# Substitutions in a minibinder against a Pontibacillus DUF4183 protein

The target was a DUF4183 domain-containing protein from Pontibacillus, possibly a single domain of it.

Target sequence: MRKQTKLTHSALIRTLAAPKGCPNLYPPNPLPPQPKETLIKADVYYYYTVADGTKTIYTERDAIVEYGDQGIFPKEQCTYVNLFINGMIQPDAVYSTGNGYLILPEAPDAGVPIILQFVIMKI

Starting binder sequence: GYYEVYLKFTLPDGTKAKQLVYLFRDKDGHLVPFKIYYYTDKLKKWKPYAYKEYYKDKDGNLVLFAESN

This is the structural model for those sequences.
């Protein structure tokens, strides 16, 4: 049914105060003020597959293209990447992605959805 | 400058989710996220994720100071 998902996103630019307990927080002050909500272009692509209960390495061959987009993007082509297992976002430190592959620390239970979200912001 | 970006999306499995992403543009023009919060209908609250903190050294280079999951 669903082929590809693109989202309309709002951006707000403002000065962030330095967080407490982190006095050297970078980056510098924001650019000139922007409208409270401005629509930006953000391309969002998905890799969707379903765990078999044994595999920890997933490739583009495992993609269920009816629910996602093509391929597994290299992180370098994206603003950021998120991994969702059973609808729960996973910390970046626990998995690896590269061009065409995803490596998990352990196999998810059979039937569990595995979703990579690739976000490319155009600001 | 800092950007605060609010994203609403539907995951391929139908889950409704939201993200708040804080980014800066480094001197080479790359967008670098340093805080990400997410929200799903199941959580019904914002949860921090992928927290990164940077500082600028004497040579103007961005150096990762802290990272959280």
């Amino acid at each position: 049914m669903r082929k590809q998902t693109k989202l309309t996103h709002s951006a707000l630019i403002r000065t962030l105060a330095a967080p407490k307990g982190c006095p050297n927080l970078y980056p510098p002050n924001p650019l000139p003020p922007q409208p409270k909500e401005t629509l930006i272009k953000a391309d969002v692509y998905y890799y969707y597959t379903v765990a078999d209960g044994t595999k920890t390495i997933y490739t583009e061959r495992d993609a269920i293209v009816e629910y996602g987009d093509q391929g597994i993007f290299p992180k370098e082509q994206c603003t950021y990447v998120n991994l969702f297992i059973n609808g729960m976002i996973q910390p970046d430190a626990v998995y690896s992605t590269g061009n065409g592959y995803l490596i998990l620390p352990e196999a998810p239970d059979a039937g569990v959805p595995i979703i990579l979200q690739f976000v490319i912001m155009k600001i | 400058g800092y950007y605060e970006v609010y994203l609403k999306f539907t995951l391929p499995d139908g889950t409704k989710a939201k993200q708040l992403v804080y980014l800066f543009r480094d001197k080479d023009g790359h967008l670098v996220p340093f805080k990400i919060y997410y929200y799903t209908d199941k959580l019904k609250k914002w949860k921090p994720y992928a927290y990164k903190e940077y500082y600028k050294d004497k040579d103007g280079n961005l150096v990762l100071f802290a990272e959280s999951n």

All structures and outcomes below were computed predictions, not laboratory measurements.

## 1. Positions 53 and 65

The p.Glu53Asp/p.Phe65Glu change seemed to do nothing to predicted binding, so the starting design remained the incumbent, the best design so far. Neither binder loop residue had held a steady target contact. Afterward, Asp53 only grazed target Gly21 and Glu65 remained unengaged, which probably explained the tolerance.

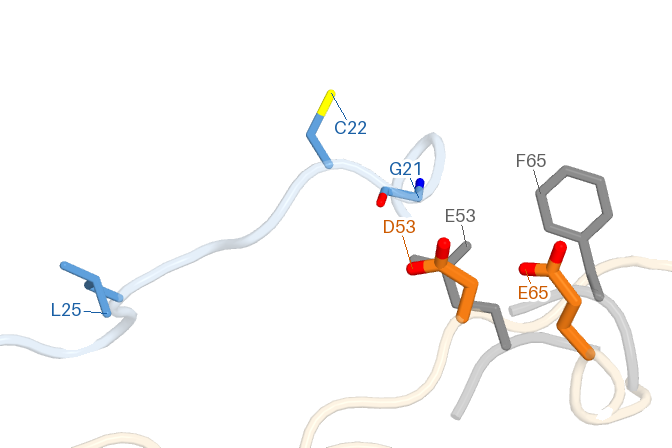
Close-up of p.Glu53Asp/p.Phe65Glu with target Gly21, Cys22 and Leu25, showing old side chains in gray, new ones in orange and target residues in blue. Here and below, any dashes link polar atoms that lie close in one sampled model; the text counts only contacts that most of the models share.

## 2. Positions 13 and 23

Mutant p.Asp13Gln/p.Leu23Ile gave no change in predicted binding and was set aside. In a binder loop, Gln13 brushed target Ile115, as aspartate had, along with Asn86 and Gly87. On binder strand 2, Leu23 had rested against target Met121, whereas its isomer isoleucine made only glancing contact with Met121 and Thr79.

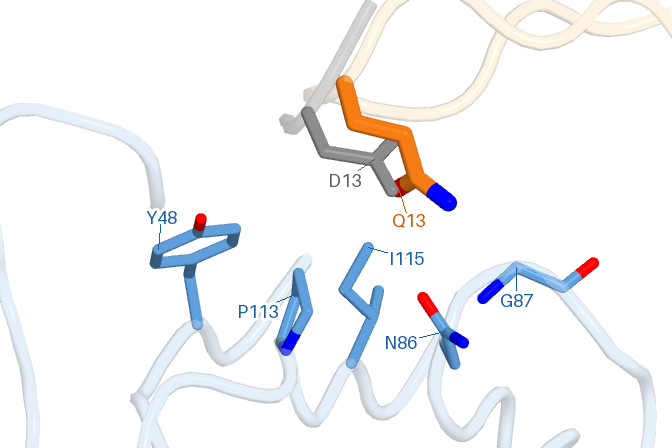
Close-up of p.Asp13Gln with target Asn86, Gly87, Pro113 and Ile115.

## 3. Positions 7 and 11

The modeled complex suggested that p.Leu7Glu/p.Leu11Tyr greatly loosened binding relative to the incumbent, which was retained. Both leucines lay on binder strand 1, Leu7 against target Met121 and Leu11 against target Tyr46 and Phe84. The mutant could not be placed reliably on the target. A charge beside methionine or a bulky ring crowding the aromatics could have been responsible.

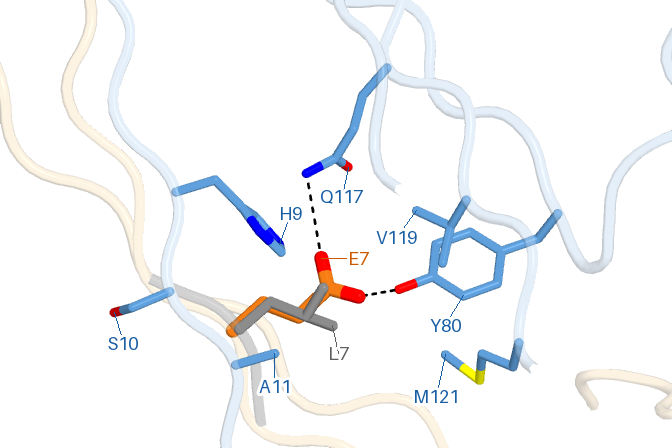
Close-up of p.Leu7Glu with target His9, Ala11, Tyr80, Gln117 and Met121.

## 4. Positions 25 and 54

The p.Arg25Tyr/p.Tyr54Gln change appeared to leave predicted binding as it was, and the incumbent stood. On binder strand 2, Tyr25 preserved arginine's hydrogen bond to the backbone of target Ile123, suggesting that the charge was dispensable. On strand 5, Gln54 gave up faint contacts with target Asn24 and Leu25. The binder shifted, bringing its Tyr51 against target Tyr80 and taking its Val21 off target Met121.

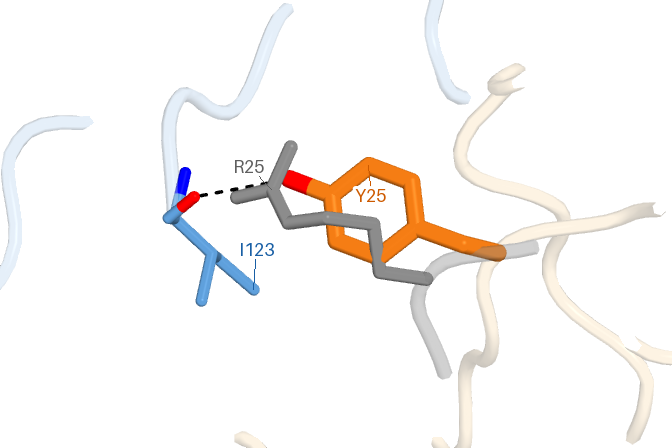
Close-up of p.Arg25Tyr with target Ile123.

## 5. Positions 5 and 7

Mutant p.Val5Leu/p.Leu7Phe was predicted to bind no differently and was not kept. Both original residues on binder strand 1 had leaned on target Met121. Leu5 kept that contact and also reached target Ala11, Ile13 and Ile40, while Phe7 lay instead against target His9, Ala11 and Val44. This largely nonpolar surface evidently accepted bigger hydrophobic side chains without rewarding them.

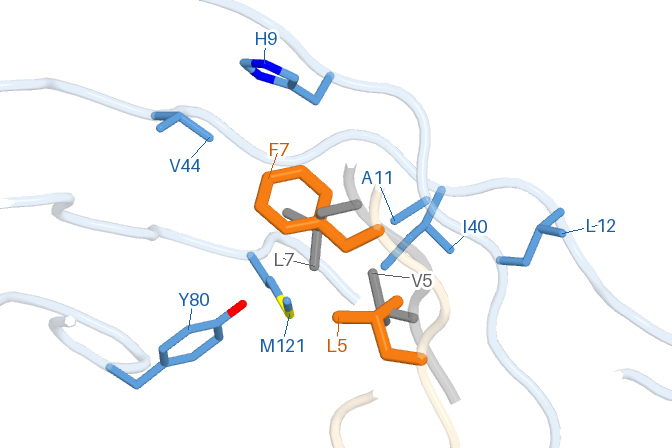
Close-up of p.Val5Leu/p.Leu7Phe with target His9, Ala11, Ile40, Val44 and Met121.

## 6. Positions 2 and 31

In the modeled complex, p.Tyr2Phe/p.Leu31Ile did not alter binding, and the incumbent was retained. Near the binder's N-terminus, Phe2 kept tyrosine's contact with target Leu16, formed a main-chain hydrogen bond to it and reached target Pro19. On strand 3, Ile31 held target Ile123 but lost Thr79, and binder Glu67 approached the like-charged target Asp92. Gains and losses may have canceled.

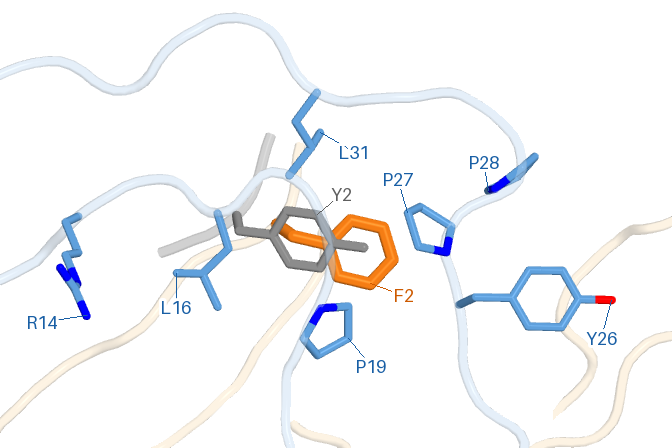
Close-up of p.Tyr2Phe with target Arg14, Leu16 and Pro19.

## 7. Positions 31 and 49

The p.Leu31Phe/p.Tyr49Ser change seemed to have no effect on predicted binding and was dropped. Binder Phe31 lost target Thr79 but spread across Ile40, Met121, Lys122 and Ile123. On binder strand 4, Tyr49 had covered target Ile89, Gln90 and Pro91 and hydrogen-bonded to the backbone of Gln90 and Asp92. The small Ser49 still touched Ile89 and made a main-chain hydrogen bond with Asp92, so the ring appeared inessential in this pairing.

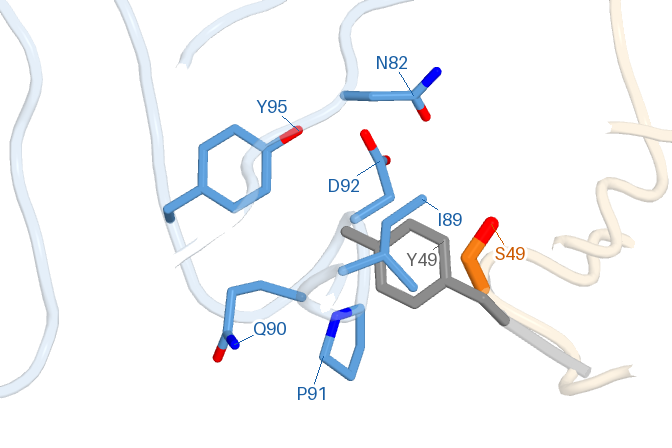
Close-up of p.Tyr49Ser with target Ile89, Gln90, Pro91 and Asp92.

## 8. Positions 4 and 8

Mutant p.Glu4Met/p.Lys8Leu showed no change in modeled binding, leaving the incumbent in place. On binder strand 1, Met4 stayed against target Arg14 but traded glutamate's salt bridge for a main-chain hydrogen bond. Leu8 bonded through its backbone to target His9, which lysine had only grazed. The salt bridge therefore looked replaceable.

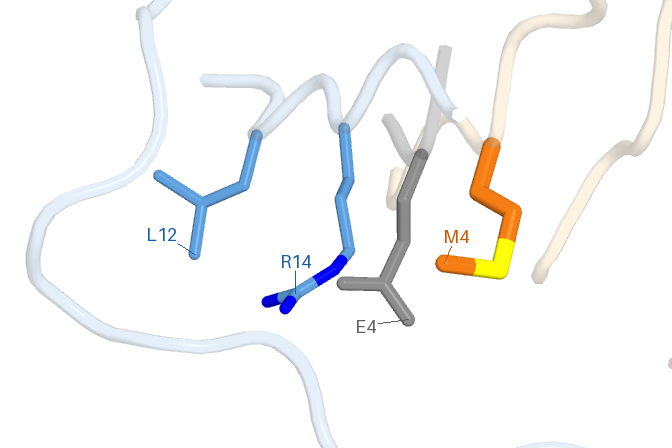
Close-up of p.Glu4Met with target Leu12 and Arg14.

## 9. Positions 66 and 69

The modeled complex suggested that p.Ala66Asp/p.Asn69Gln tightened binding, and this mutant became the incumbent. Neither new residue in the binder's C-terminal loop steadily touched the target, although Asn69 had lain against target Pro91. Elsewhere, binder Lys52 formed a salt bridge with target Asp92, binder Lys35 hydrogen-bonded to the backbone of target Asn24, and binder Tyr51 met target Leu25. Any benefit was probably indirect and could not be assigned to either substitution.

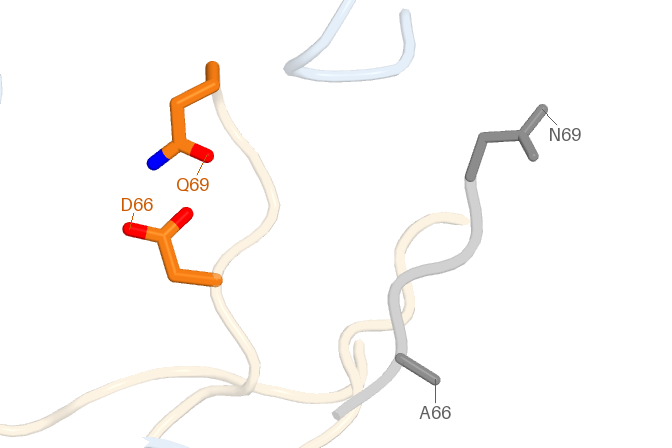
Close-up of p.Ala66Asp/p.Asn69Gln with the old binder laid onto the new pose and no target residue near enough to draw.

## 10. Positions 7 and 20

The p.Leu7Val/p.Leu20Val change seemed neutral for predicted binding and was not adopted. Binder Leu7 had sat against target Met121, but the shorter valine only skimmed Met121, Ala11 and Tyr80. On binder strand 2, Val20 lost leucine's contact with target Pro30, and the pose moved. A smaller side chain was thus tolerated at position 7, perhaps because it remained nonpolar.

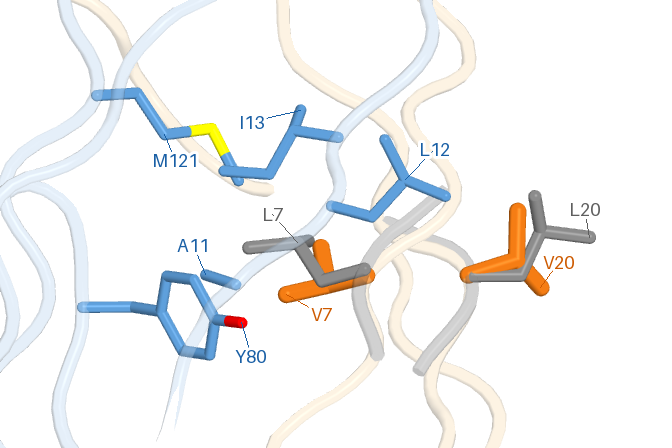
Close-up of p.Leu7Val/p.Leu20Val, with the old binder laid onto the new pose, beside target Ala11, Ile13, Tyr80 and Met121.

## 11. Position 49

Mutant p.Tyr49Lys was a better predicted binder and replaced the incumbent. Binder Lys49 kept tyrosine's hydrogen bond to target Asn82 and its contact with Ile89, while releasing Gln90 and Pro91. It added a salt bridge with target Asp92 and a hydrogen bond to the backbone of Val81. Lysine plausibly suited this mixed site because its hydrocarbon stem could lie along isoleucine while its amino group reached the acid and nearby oxygens.

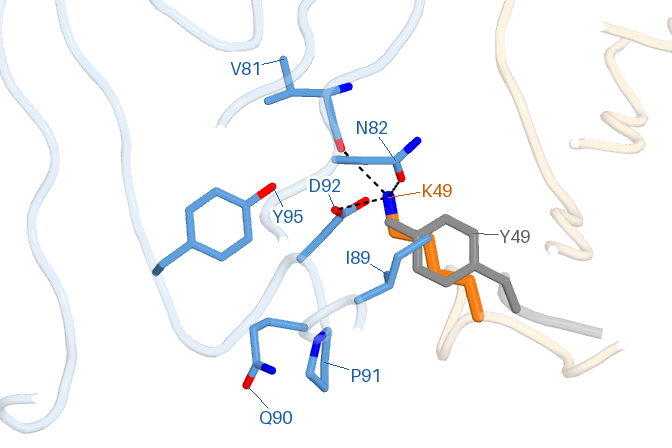
Close-up of p.Tyr49Lys with target Val81, Asn82, Ile89 and Asp92.

## 12. Positions 20 and 49

In the modeled complex, p.Leu20Arg/p.Lys49Tyr loosened binding sharply, so the incumbent was retained. Binder Tyr49 again lay along target Ile89 to Asp92, but the salt bridge and the hydrogen bonds to Val81 and Asn82 were gone. The pose shifted, and neither Arg20 nor binder Trp46 held target Pro30. Reversing the previous gain probably contributed, although the arginine may have added its own penalty.

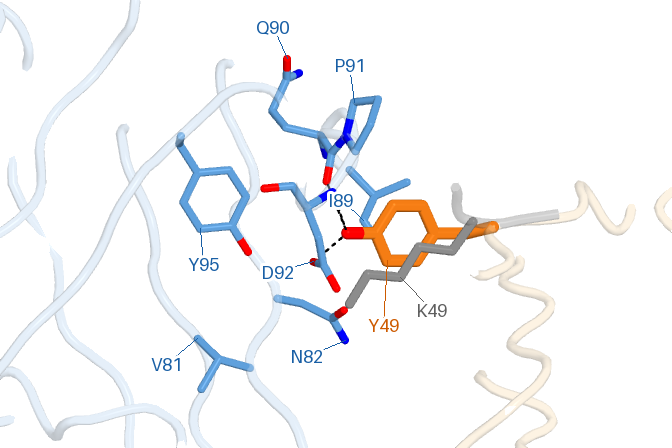
Close-up of p.Lys49Tyr with target Val81, Asn82, Ile89, Pro91 and Asp92.

## 13. Positions 20 and 56

The p.Leu20Phe/p.Lys56Ala change appeared to make no difference to predicted binding and was discarded. Binder Phe20 lost the contact with target Pro30, and Ala56, on binder strand 5, lost lysine's marginal contact with target Gly21. As with Val20 earlier, leaving Pro30 carried no evident cost, suggesting that this contact was peripheral.

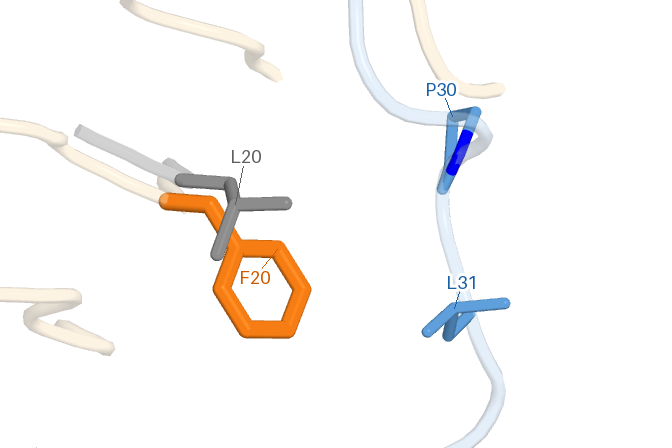
Close-up of p.Leu20Phe with target Pro30 and Leu31.

## 14. Positions 4 and 38

Mutant p.Glu4Arg/p.Tyr38Ile was predicted to bind better and became the incumbent. Binder Glu4 had by then only grazed target Ile13 and Arg14, whereas Arg4 lay against target Ala17. On binder strand 3, Ile38 kept tyrosine's contact with target Ile89 and added Phe84, a nonpolar pair that plausibly suited an aliphatic side chain. The binder also repositioned, bringing its Tyr3 onto target Thr38 and Ile40 and its Leu11 onto target Ile115. Neither substitution was tested alone.

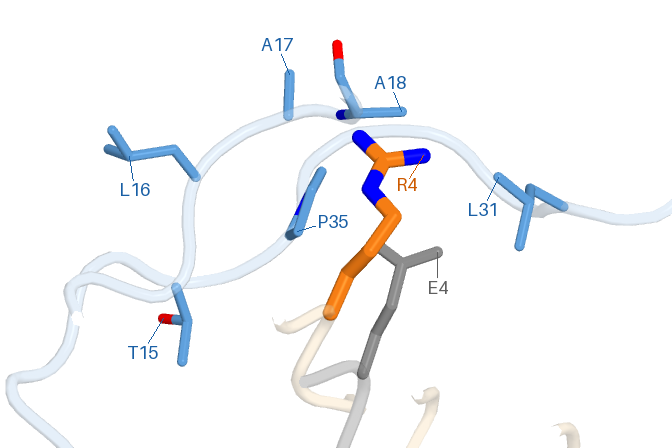
Close-up of p.Glu4Arg with target Thr15, Leu16, Ala17 and Ala18.

## 15. Position 7

The modeled complex suggested that p.Leu7Arg greatly weakened binding, and the incumbent stood. Binder Leu7 had nestled against target Ile13 and Met121, while arginine merely brushed Val44, Tyr80 and Gln117. Binder Leu11 also lost target Tyr46, and binder Arg25 lost target Ile123. Together with the earlier Glu7 mutant, this single substitution suggested that the hydrophobic site excluded charge of either sign.

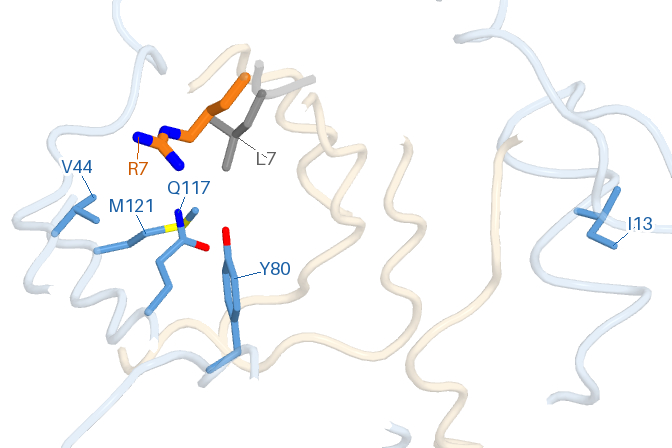
Close-up of p.Leu7Arg with target Ile13, Val44, Tyr80, Gln117 and Met121.

## 16. Positions 7 and 33

The p.Leu7Thr/p.Pro33Glu change seemed to hurt predicted binding and was rejected. In a shifted pose, binder Thr7 left target Ile13 and Met121 for His9. On binder strand 3, Glu33 kept proline's contact with target Tyr80, lost Thr79 and came close to the acidic Asp92. Since the similarly sized valine had been tolerated at position 7, threonine's polarity was a possible cause, as was repulsion between the acids.

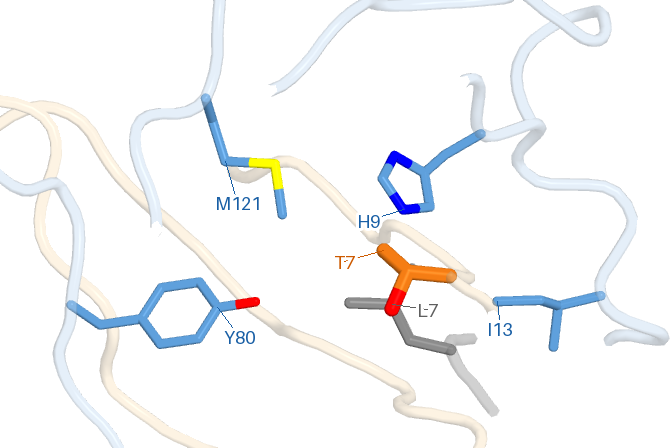
Close-up of p.Leu7Thr with target His9, Ile13, Tyr80 and Met121.

## 17. Position 42

Mutant p.Lys42Phe was a worse predicted binder, and the incumbent was kept. In a binder loop, Lys42 had lain against target Gly87, whereas phenylalanine settled on Met88. Binder Thr40 lost its hydrogen bond to the Gly87 backbone, and binder Leu11 and Asp13 lost target Ile115 and Pro113, respectively. The ring may have gained its hydrophobic contact by unseating these neighbors.

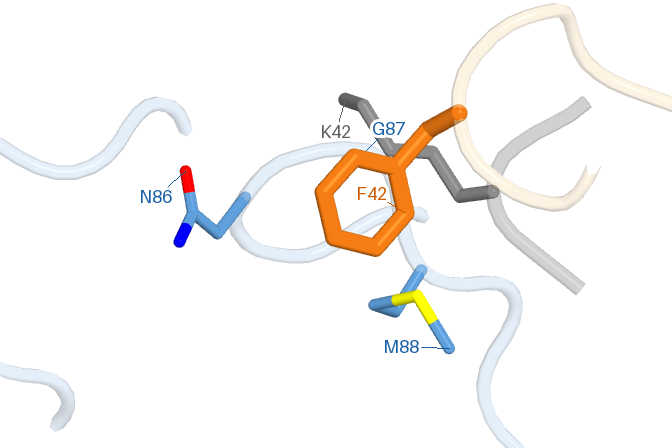
Close-up of p.Lys42Phe with target Asn86, Gly87 and Met88.

## 18. Positions 51 and 69

The modeled complex indicated that p.Tyr51Glu/p.Gln69Asn tightened binding, and the mutant became the incumbent. Neither binder position, on strand 4 and at the C-terminus, steadily contacted the target before or after. Binder Arg4 gained target Leu16, while binder Pro33 lost target Tyr80 and binder Lys49 lost its hydrogen bond to target Asn82. These contacts did not explain the improvement.

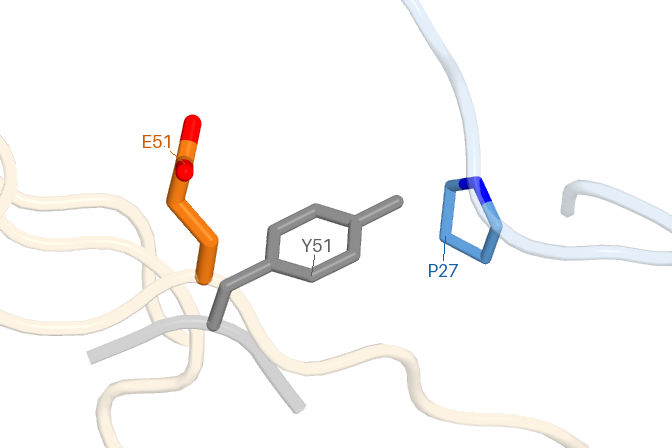
Close-up of p.Tyr51Glu with target Pro27.

## Final design and target preferences

The best design overall carried p.Glu4Arg/p.Tyr38Ile/p.Tyr49Lys/p.Tyr51Glu/p.Ala66Asp, with position 69 restored to asparagine. It was predicted to bind far better than the starting design, and its interface was modeled with confidence.

Final binder sequence: GYYRVYLKFTLPDGTKAKQLVYLFRDKDGHLVPFKIYIYTDKLKKWKPKAEKEYYKDKDGNLVLFDESN

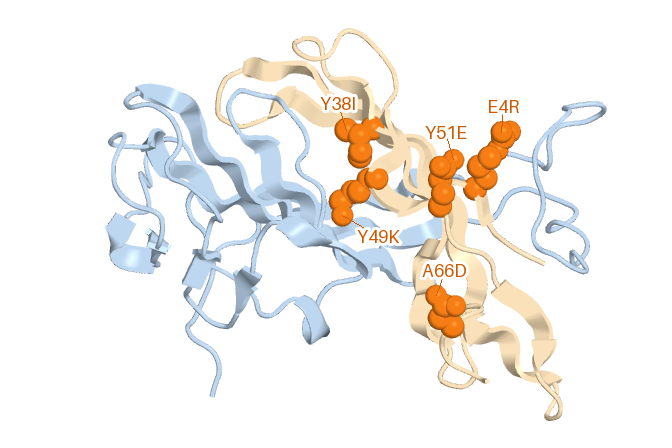
The whole final complex, with the target in pale blue, the binder in pale orange and side chains that differ from the start as orange spheres.

The predictions favored a largely hydrophobic binder face laid across the target's strands. Binder Val5, Leu7, Leu23 and Leu31 covered the patch formed by target Ile13, Ile40, Met121 and Ile123. Position 7 needed a nonpolar side chain, with leucine, valine and phenylalanine all accepted. Binder Phe9, Leu11 and Pro12 covered target Val44, Tyr46, Tyr48, Phe84 and Ile115, and binder Val21 and Ile36 met target Tyr80. Ile38, against target Phe84 and Ile89, and Arg4, along target Leu16 and Pro19, were favored as a pair.

Polar side chains were favored where the target offered partners. The clearest case was binder Lys49, paired with target Asp92 and the Val81 backbone. Binder Gln19, which was never varied, hydrogen-bonded to target Tyr80, Asn82 and Gln117, and binder Thr40 bonded to the target Gly87 backbone.

The predictions argued against charge at binder position 7, phenylalanine in place of Lys42 and a return to tyrosine at position 49. Less certainly, they disfavored threonine at position 7, tyrosine at 11, arginine at 20 and an acid at 33 near target Asp92, each of which was tested only alongside another substitution.